The starting design is a nanobody (VHH) of 122 residues that has no reliable modelled position on its target, STRICTOSIDINE SYNTHASE-LIKE 2 (SSL2) from Arabidopsis thaliana. All structures and effects on binding described here come from computation, not experiment.

Target sequence: EGPKHGGESMLTVQIPDFRLIPTTGALGPESFVFDFFGDGPYTGLSDGRIVKWLANESRWIDFAVTTSAREGCEGPHEHQRTEHVCGRPLGLAFDKSTGDLYIADAYMGLLKVGPTGGVATQVLPRELNEALRFTNSLDINPRTGVVYFTDSSSVYQRRNYIGAMMSGDKTGRLMKYDNTKQVTTLLSNLAFVNGVALSQNGDYLLVVETAMCRILRYWLNETSVKSQSHDNYEIFAEGLPGFPDNIKRSPRGGFWVGLNTKHSKLTKFAMSNAWLGRAALGLPVDWMKVHSVWARYNGNGMAVRLSEDSGVILEVFEGKNENKWISISEVEEKDGTLWVGSVNTPFAGMYKI

Starting design: QVQLVETGGGLVQPGGSLRLSCTASGFTFDDYAMNWVRQAPGKGLEWLSGISGSGSDTSYADSVKGRFTISRDNAKNTLYLQMNSLQPDDTAVYFCAKDSYSDFYWGYLDYWGQGTQVTVSS

Predicted structure:
Amino acid sequence: EGPKHGGESMLTVQIPDFRLIPTTGALGPESFVFDFFGDGPYTGLSDGRIVKWLANESRWIDFAVTTSAREGCEGPHEHQRTEHVCGRPLGLAFDKSTGDLYIADAYMGLLKVGPTGGVATQVLPRELNEALRFTNSLDINPRTGVVYFTDSSSVYQRRNYIGAMMSGDKTGRLMKYDNTKQVTTLLSNLAFVNGVALSQNGDYLLVVETAMCRILRYWLNETSVKSQSHDNYEIFAEGLPGFPDNIKRSPRGGFWVGLNTKHSKLTKFAMSNAWLGRAALGLPVDWMKVHSVWARYNGNGMAVRLSEDSGVILEVFEGKNENKWISISEVEEKDGTLWVGSVNTPFAGMYKI
Amino acid sequence: QVQLVETGGGLVQPGGSLRLSCTASGFTFDDYAMNWVRQAPGKGLEWLSGISGSGSDTSYADSVKGRFTISRDNAKNTLYLQMNSLQPDDTAVYFCAKDSYSDFYWGYLDYWGQGTQVTVSS
């Protein structure tokens, strides 16, 4: 009854039993975590809230906020314009030994909040936390408590993410924070680094480079050299059919990767010629709005489950017809259910497999 | 059917000790990690400790580290929690819970016992 191979070819997941679960008052349930009791999921929203799903009551409750200044954050308005004030929690992970929830907030840095919720507080000293310009994702080793996290760009904040994608920026970093209260850079010079996931045995990390459409494997069992060496990592998966976002372990083996949008020959050409992107960024054009319109007409979010051994695609999640997703940021699999998130939908998906 | 039955709770004075037991049936016990969780009056659930299926690996919440010891006897399908230096804020219902994996680090608690009451009062 051990682990099973996926099919030899890509399979579209057919899920007849599903719900779309509204996130009333906000958008973008883009990542999910369950606590160690199996309750949740918890998710961060566009207004700086973190909410918890109460399955027995079929509703979300407020759990935490990433900033104490809440005036103008909730309610109907363009939340994208207020994220830098209200916070935008993107990554979530629990520390088992304390019950604390750690939060990668795009603007507020690496935060934590106790098991009863409330206002999250900074984990790092102010100077180090302020150096995090686009805190995106984290994972925690439940045995050691070590926090691994990503800063997608030291130049472009989330509100300017098109710059991180188009400019050829390679200022992304993979870092750790441990019991010594020190931040250690594990990898630098990453192109829009995004999701991070620790392996089952804790011997490696998978880290997403969104702008390169690839995933790297960083080995933790070897001595890292901070002299810009790349000998501790290898390419785990490349040539992905879309721009990868978050990555999460699957209880059936392997890793789910959310793919925000499929890429095309045009997007591949643009990404290969950073000078064109830099020239375009110099124009008086709201490139965020342009991308948003383009995505509405051309986006087709999907997710793939990759083999932990080889990085080959074992399984594909892609909506059809009325279930089509404009973009998918994450799939969190629990108890035969796929929780599907997006950076910009007013709902989460719950698909029983 | 999976069944978990906790025993050993009761009333104890501050500074005292108790040993909780959890007898498991309905699954291959040593294939799965096991956990202890408590719920104090009017509070949420608090994970306390986990032990791998083989018993070779254990972990503890900061609140109980050094005072509580988790163990298992796979031949008897029994999980234990030795609780020393008990204080009034240890008063809670204590639950035995099966993990979905052989390693308690990555799974979720899919089956729970009914719980046993521990009361620490002078």

Numbering runs sequentially along each chain, not by an antibody scheme. Target residues are labelled as such, and all others belong to the binder's framework or its binding loops, CDR1 to CDR3.

## Trial 1: G50→E + S59→T + A61→P

G50 and S59 lie in CDR2 and A61 in the framework, none with assignable contacts. The edits leave the nanobody an equally poor predicted binder. It still finds no dependable placement, so the starting design remains the running best.

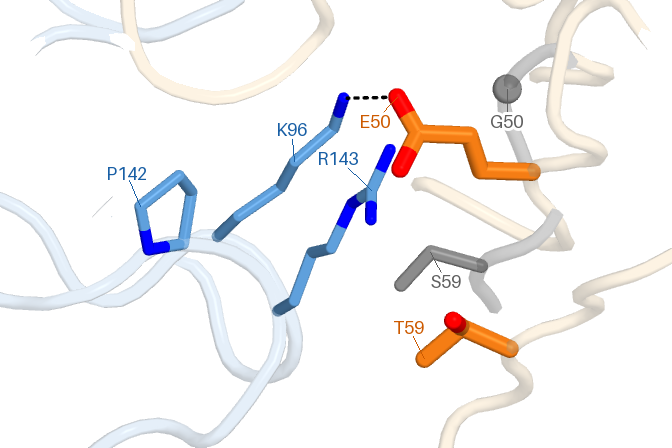
G50→E and S59→T are shown with target K96, P142 and R143 (old side chains gray, new ones orange, target residues blue). In every panel, a dashed line is a polar contact in that particular model; the text counts only contacts that most of the models share.

## Trial 2: L109→M

L109, in CDR3, has no defined partner in the starting design. Per the model, L109→M probably enhances recognition of the target, and the edit is carried forward. The binder now adopts a defined position, with M109 against target F36 and F37. Flexible, unbranched methionine may fit these aromatic rings better than leucine does.

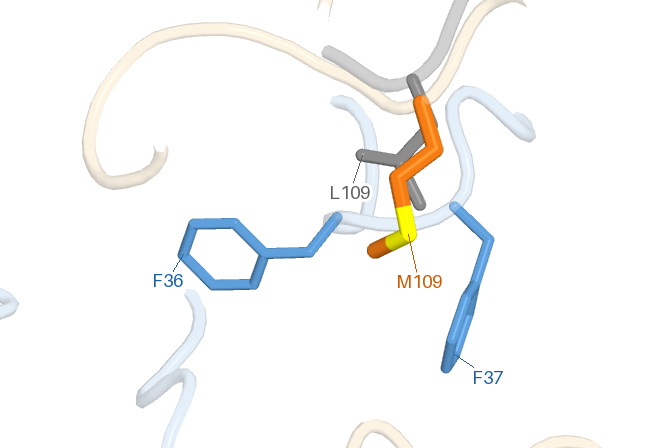
L109→M is shown with target F36 and F37.

## Trial 3: Q87→R + Q117→L

Neither framework glutamine makes a persistent contact with the target. The variant is predicted to associate about as readily as the running best and is not kept. Both new residues also stay off the interface, which probably explains the result, although Y101 gains contact with target Q200 and W106 with target G202.

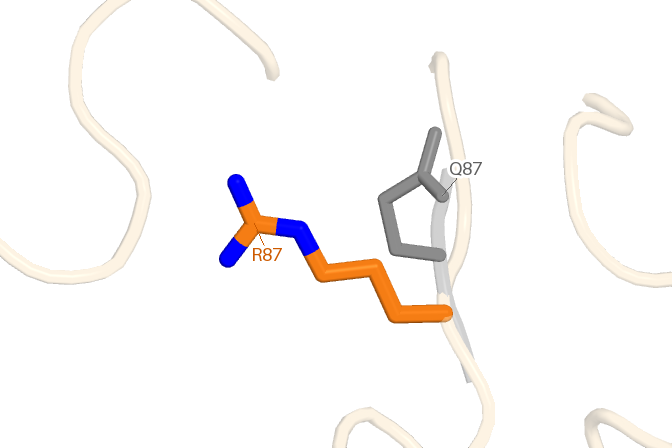
Q87→R is shown, with no target residue near enough to draw.

## Trial 4: Y105→L

Y105, in CDR3, rests against target P142 and R143. The variant's predicted binding underperforms that of the running best, so tyrosine stays. With leucine, the binder can no longer be placed reliably. A flat aromatic ring may offer proline and arginine a surface that a branched side chain cannot.

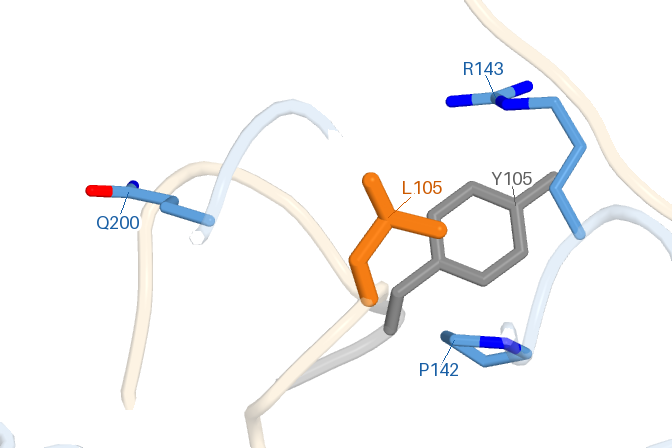
Y105→L is shown with target P142, R143 and Q200.

## Trial 5: L48→V + W106→S + Y108→S

Framework L48 has no stable target contact. In CDR3, W106 lies against target P142, L198, Q200 and R249 and hydrogen-bonds to the backbone of target Q200. Y108 meets target G38, K334 and D335, hydrogen-bonding to the last.

Carrying these edits, the binder forms a predicted interaction far weaker than that of the running best, and they are dropped. No reliable placement remains. Shrinking two large aromatics to serine probably removes much of the packing surface, though the three edits cannot be separated.

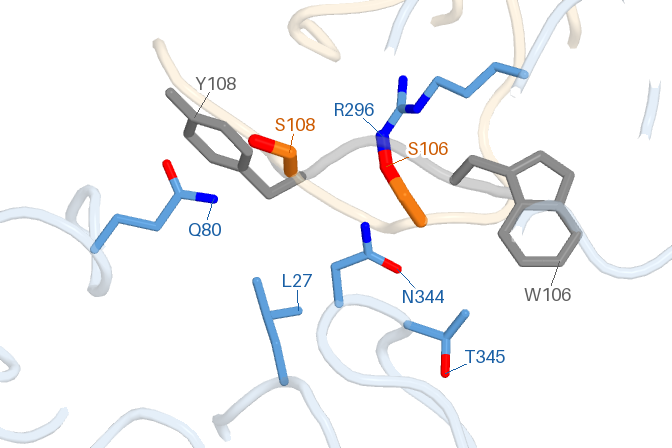
W106→S and Y108→S are shown with target L27, Q80, R296, N344 and T345, the old binder overlaid on the new pose.

## Trial 6: A33→W + F95→Y

Neither A33 in CDR1 nor framework F95 consistently touches the target. For this pair, computed binding is much higher, and both edits are carried forward.

W33 only grazes target R143, and Y95 stays off the interface. F104 gains contact with target Q200 and W106 with target I140, while D103 loses a salt bridge to target R143 and the F104 backbone loses a hydrogen bond to target K96. The direct contacts do not explain so large a gain; the bulky tryptophan may help position CDR3.

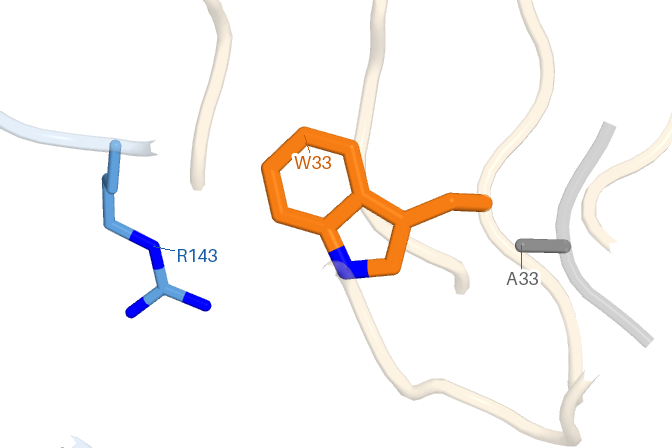
A33→W is shown with target R143.

## Trial 7: A61→P + F104→S

Framework A61 brushes target S97, and F104 in CDR3 lies against target Q200. The edits leave the nanobody about as good a predicted binder and are not kept.

P61 sits against target S97, and S104 hydrogen-bonds to target Q200. D62 loses its backbone hydrogen bond with target S97, Y101 its contact with target P251, and W106 its contact with target I140. Gains and losses may cancel.

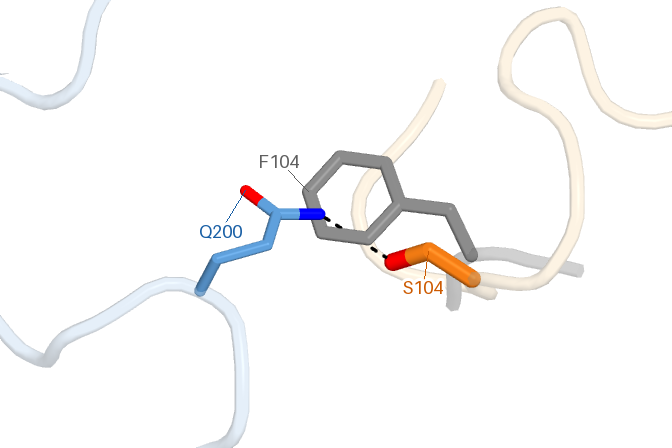
F104→S is shown with target Q200.

## Trial 8: S59→T + F104→T + Q117→L

Of these CDR2, CDR3 and framework residues, only F104 has a steady partner, target Q200. Per the model, the edits probably leave recognition intact, and the running best stands.

T104 and L117 make no lasting contact, and D62 loses its backbone bond with target S97. However, T59, W33 and D57 settle against target R143, and N35 hydrogen-bonds to target K96. These contacts may compensate, and the ring at position 104 again appears dispensable.

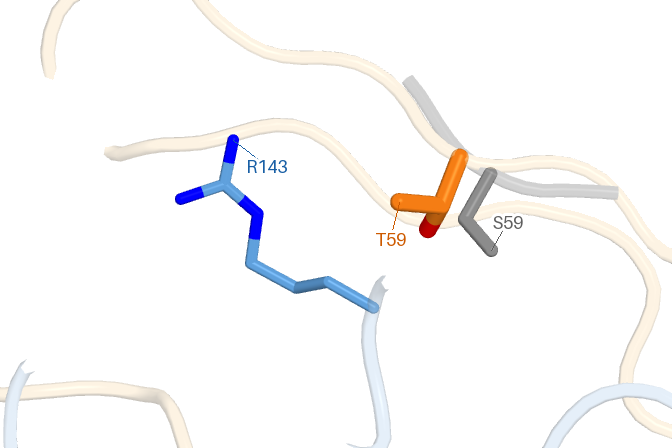
S59→T is shown with target R143.

## Trial 9: Y32→H

Y32, in CDR1, has no persistent target contact. The variant is predicted to associate less readily than the running best and is dropped.

H32 is also off the interface. Y105 loses its packing against target R143, while N35 and D99 gain polar contacts with target K96, and Y101 with target R249. These changes do not clearly explain the decline; tyrosine may support the neighboring loops.

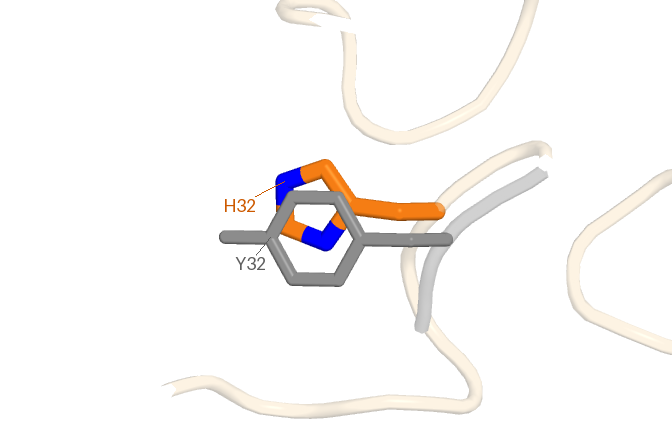
Y32→H is shown, with no target residue near enough to draw.

## Trial 10: G50→E + Q87→R

Neither G50 in CDR2 nor framework Q87 steadily engages the target. The variant's predicted binding outperforms that of the running best, and both edits are carried forward.

E50 forms salt bridges with target K96 and R143, while R87 stays off the interface. E50 and W33 lie against target R143, and target K96 gains a hydrogen bond with N35 and a salt bridge with D99. D62 loses its backbone bond with target S97, and W106 loses both its contact with target I140 and its bond to the target Q200 backbone.

Charge pairing is the likelier cause, since Q87→R was part of a neutral pair in trial 3. G50→E brought no evident benefit in trial 1, perhaps because that binder, with different accompanying edits, lacked a settled position.

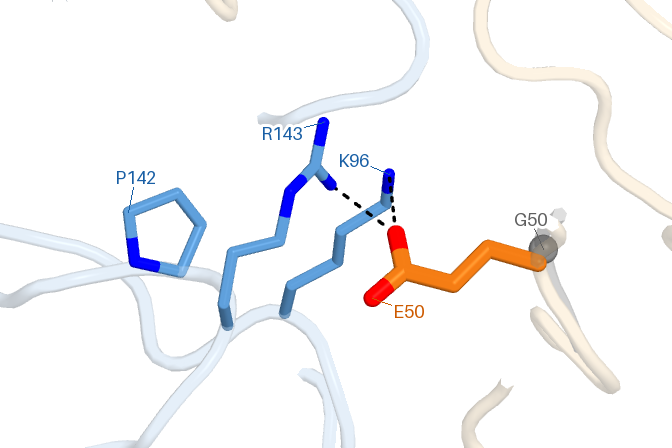
G50→E is shown with target K96, P142 and R143.

## Trial 11: Y105→F + W112→R

Y105 in CDR3 now only skims target R143, Q200 and N201, and framework W112 rests on target F37. Carrying both edits, the binder forms a predicted interaction that roughly matches that of the running best, and neither is kept.

F105 fits against target N141 to R143 and Q200 to G202, and its backbone hydrogen-bonds to target R143 and Q200. Positions 112 and 47 lose contact with target F37, and W106 trades packing against target P142 and L198 for a hydrogen bond to target Q200. The closer fit of F105 may offset these losses, suggesting that the ring matters more there than the hydroxyl.

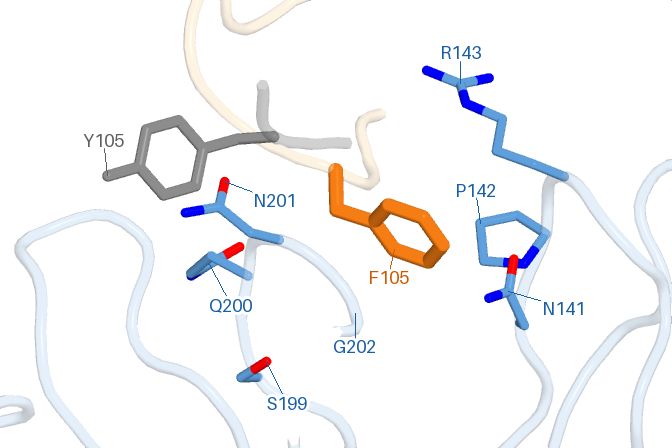
Y105→F is shown with target N141, P142, R143, S199, Q200, N201 and G202.

## Trial 12: T7→S + W33→A

Framework T7 has no stable target contact, whereas W33 in CDR1 lies against target R143. For this pair, computed binding is much lower, and the edits are dropped.

Neither new residue engages the target, and the binder shifts. D57 and T58 now reach target R143, E50 loses its packing and salt bridge there, and N35 loses its bond to target K96. Together with trial 6, this suggests that W33 holds the interface in register, although neither trial changes it alone.

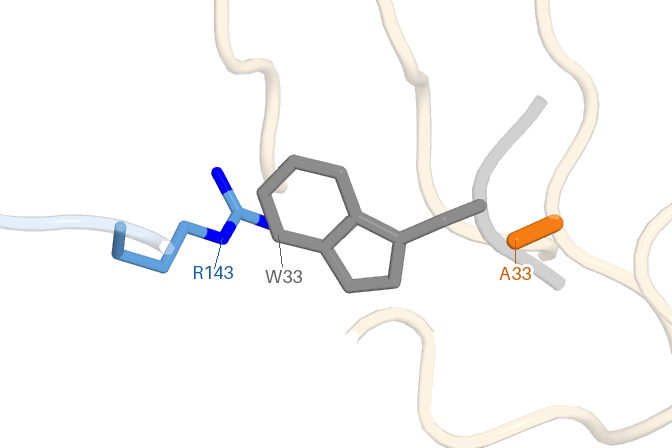
W33→A is shown with target R143.

## Trial 13: L48→V + D89→E + D99→E

Framework L48 and D89 lie off the interface, while D99 in CDR3 forms salt bridges with target K96 and R143. The edits leave predicted binding about equal and are not kept.

E99 preserves both bridges, and V48 and E89 make no steady contact. W47 loses packing against target F37, and E50 against target R143. Charge appears to matter more than length at position 99.

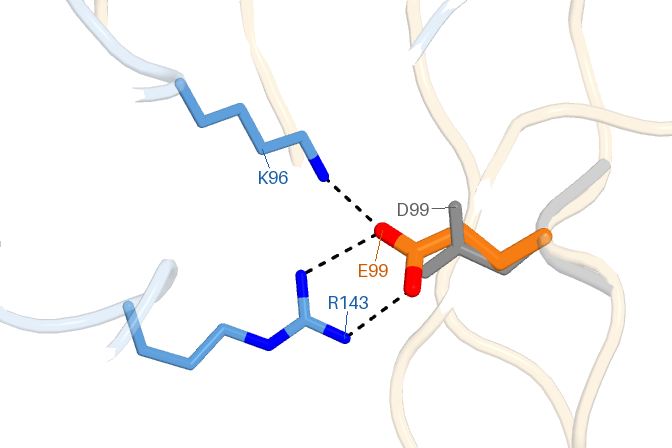
D99→E is shown with target K96 and R143.

## Trial 14: Y101→M

Y101, in CDR3, sits against target P251. Per the model, Y101→M probably leaves recognition intact, and tyrosine stays.

M101 makes only glancing contact with target Q200 and P251. W106 gains contact with target N141, E50 loses packing against target R143, and D99 loses its bridge to target K96. The ring at position 101 probably contributes little.

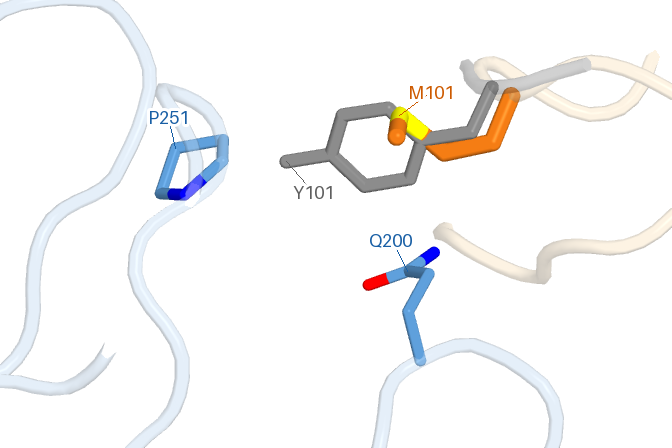
Y101→M is shown with target Q200 and P251.

## Final design and target preferences

The best design overall comes from trial 10 and carries A33→W + G50→E + Q87→R + F95→Y + L109→M. Its predicted binding is far better than that of the starting design, and its interface is modelled with moderate confidence.

Final design: QVQLVETGGGLVQPGGSLRLSCTASGFTFDDYWMNWVRQAPGKGLEWLSEISGSGSDTSYADSVKGRFTISRDNAKNTLYLQMNSLRPDDTAVYYCAKDSYSDFYWGYMDYWGQGTQVTVSS

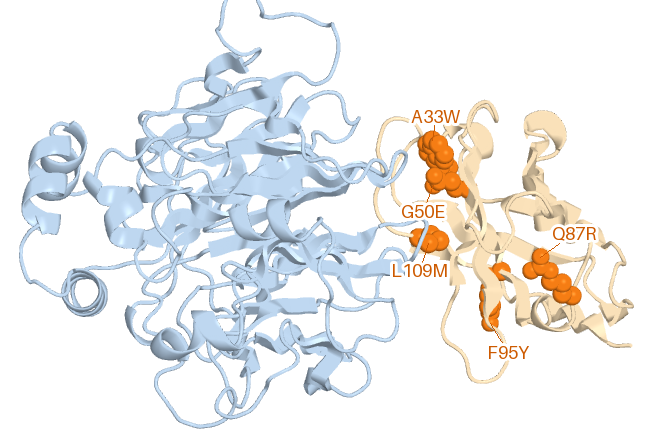
The whole final complex is shown with the target pale blue, the binder pale orange and side chains that differ from the start as orange spheres.

The predictions favor acidic side chains at binder positions 50 and 99, facing target K96 and R143, supported by tryptophan at 33 and a hydrogen bond from N35. At target F36 and F37 they favor methionine at 109, with V37, L45, W47 and W112 completing a hydrophobic surface around target F37. They also favor aromatics in CDR3: tyrosine or phenylalanine at 105, W106 against target P142, L198 and Q200 to G202, and Y108 beside target K334 and D335.

Positions 101 and 104 tolerate the substitutions tried, and extra contacts alone do not ensure better predicted binding. The predictions argue against leucine at 105, histidine at 32 despite its lack of direct contact, and, on the evidence of combined edits, small side chains at 33 or at 106 and 108 together.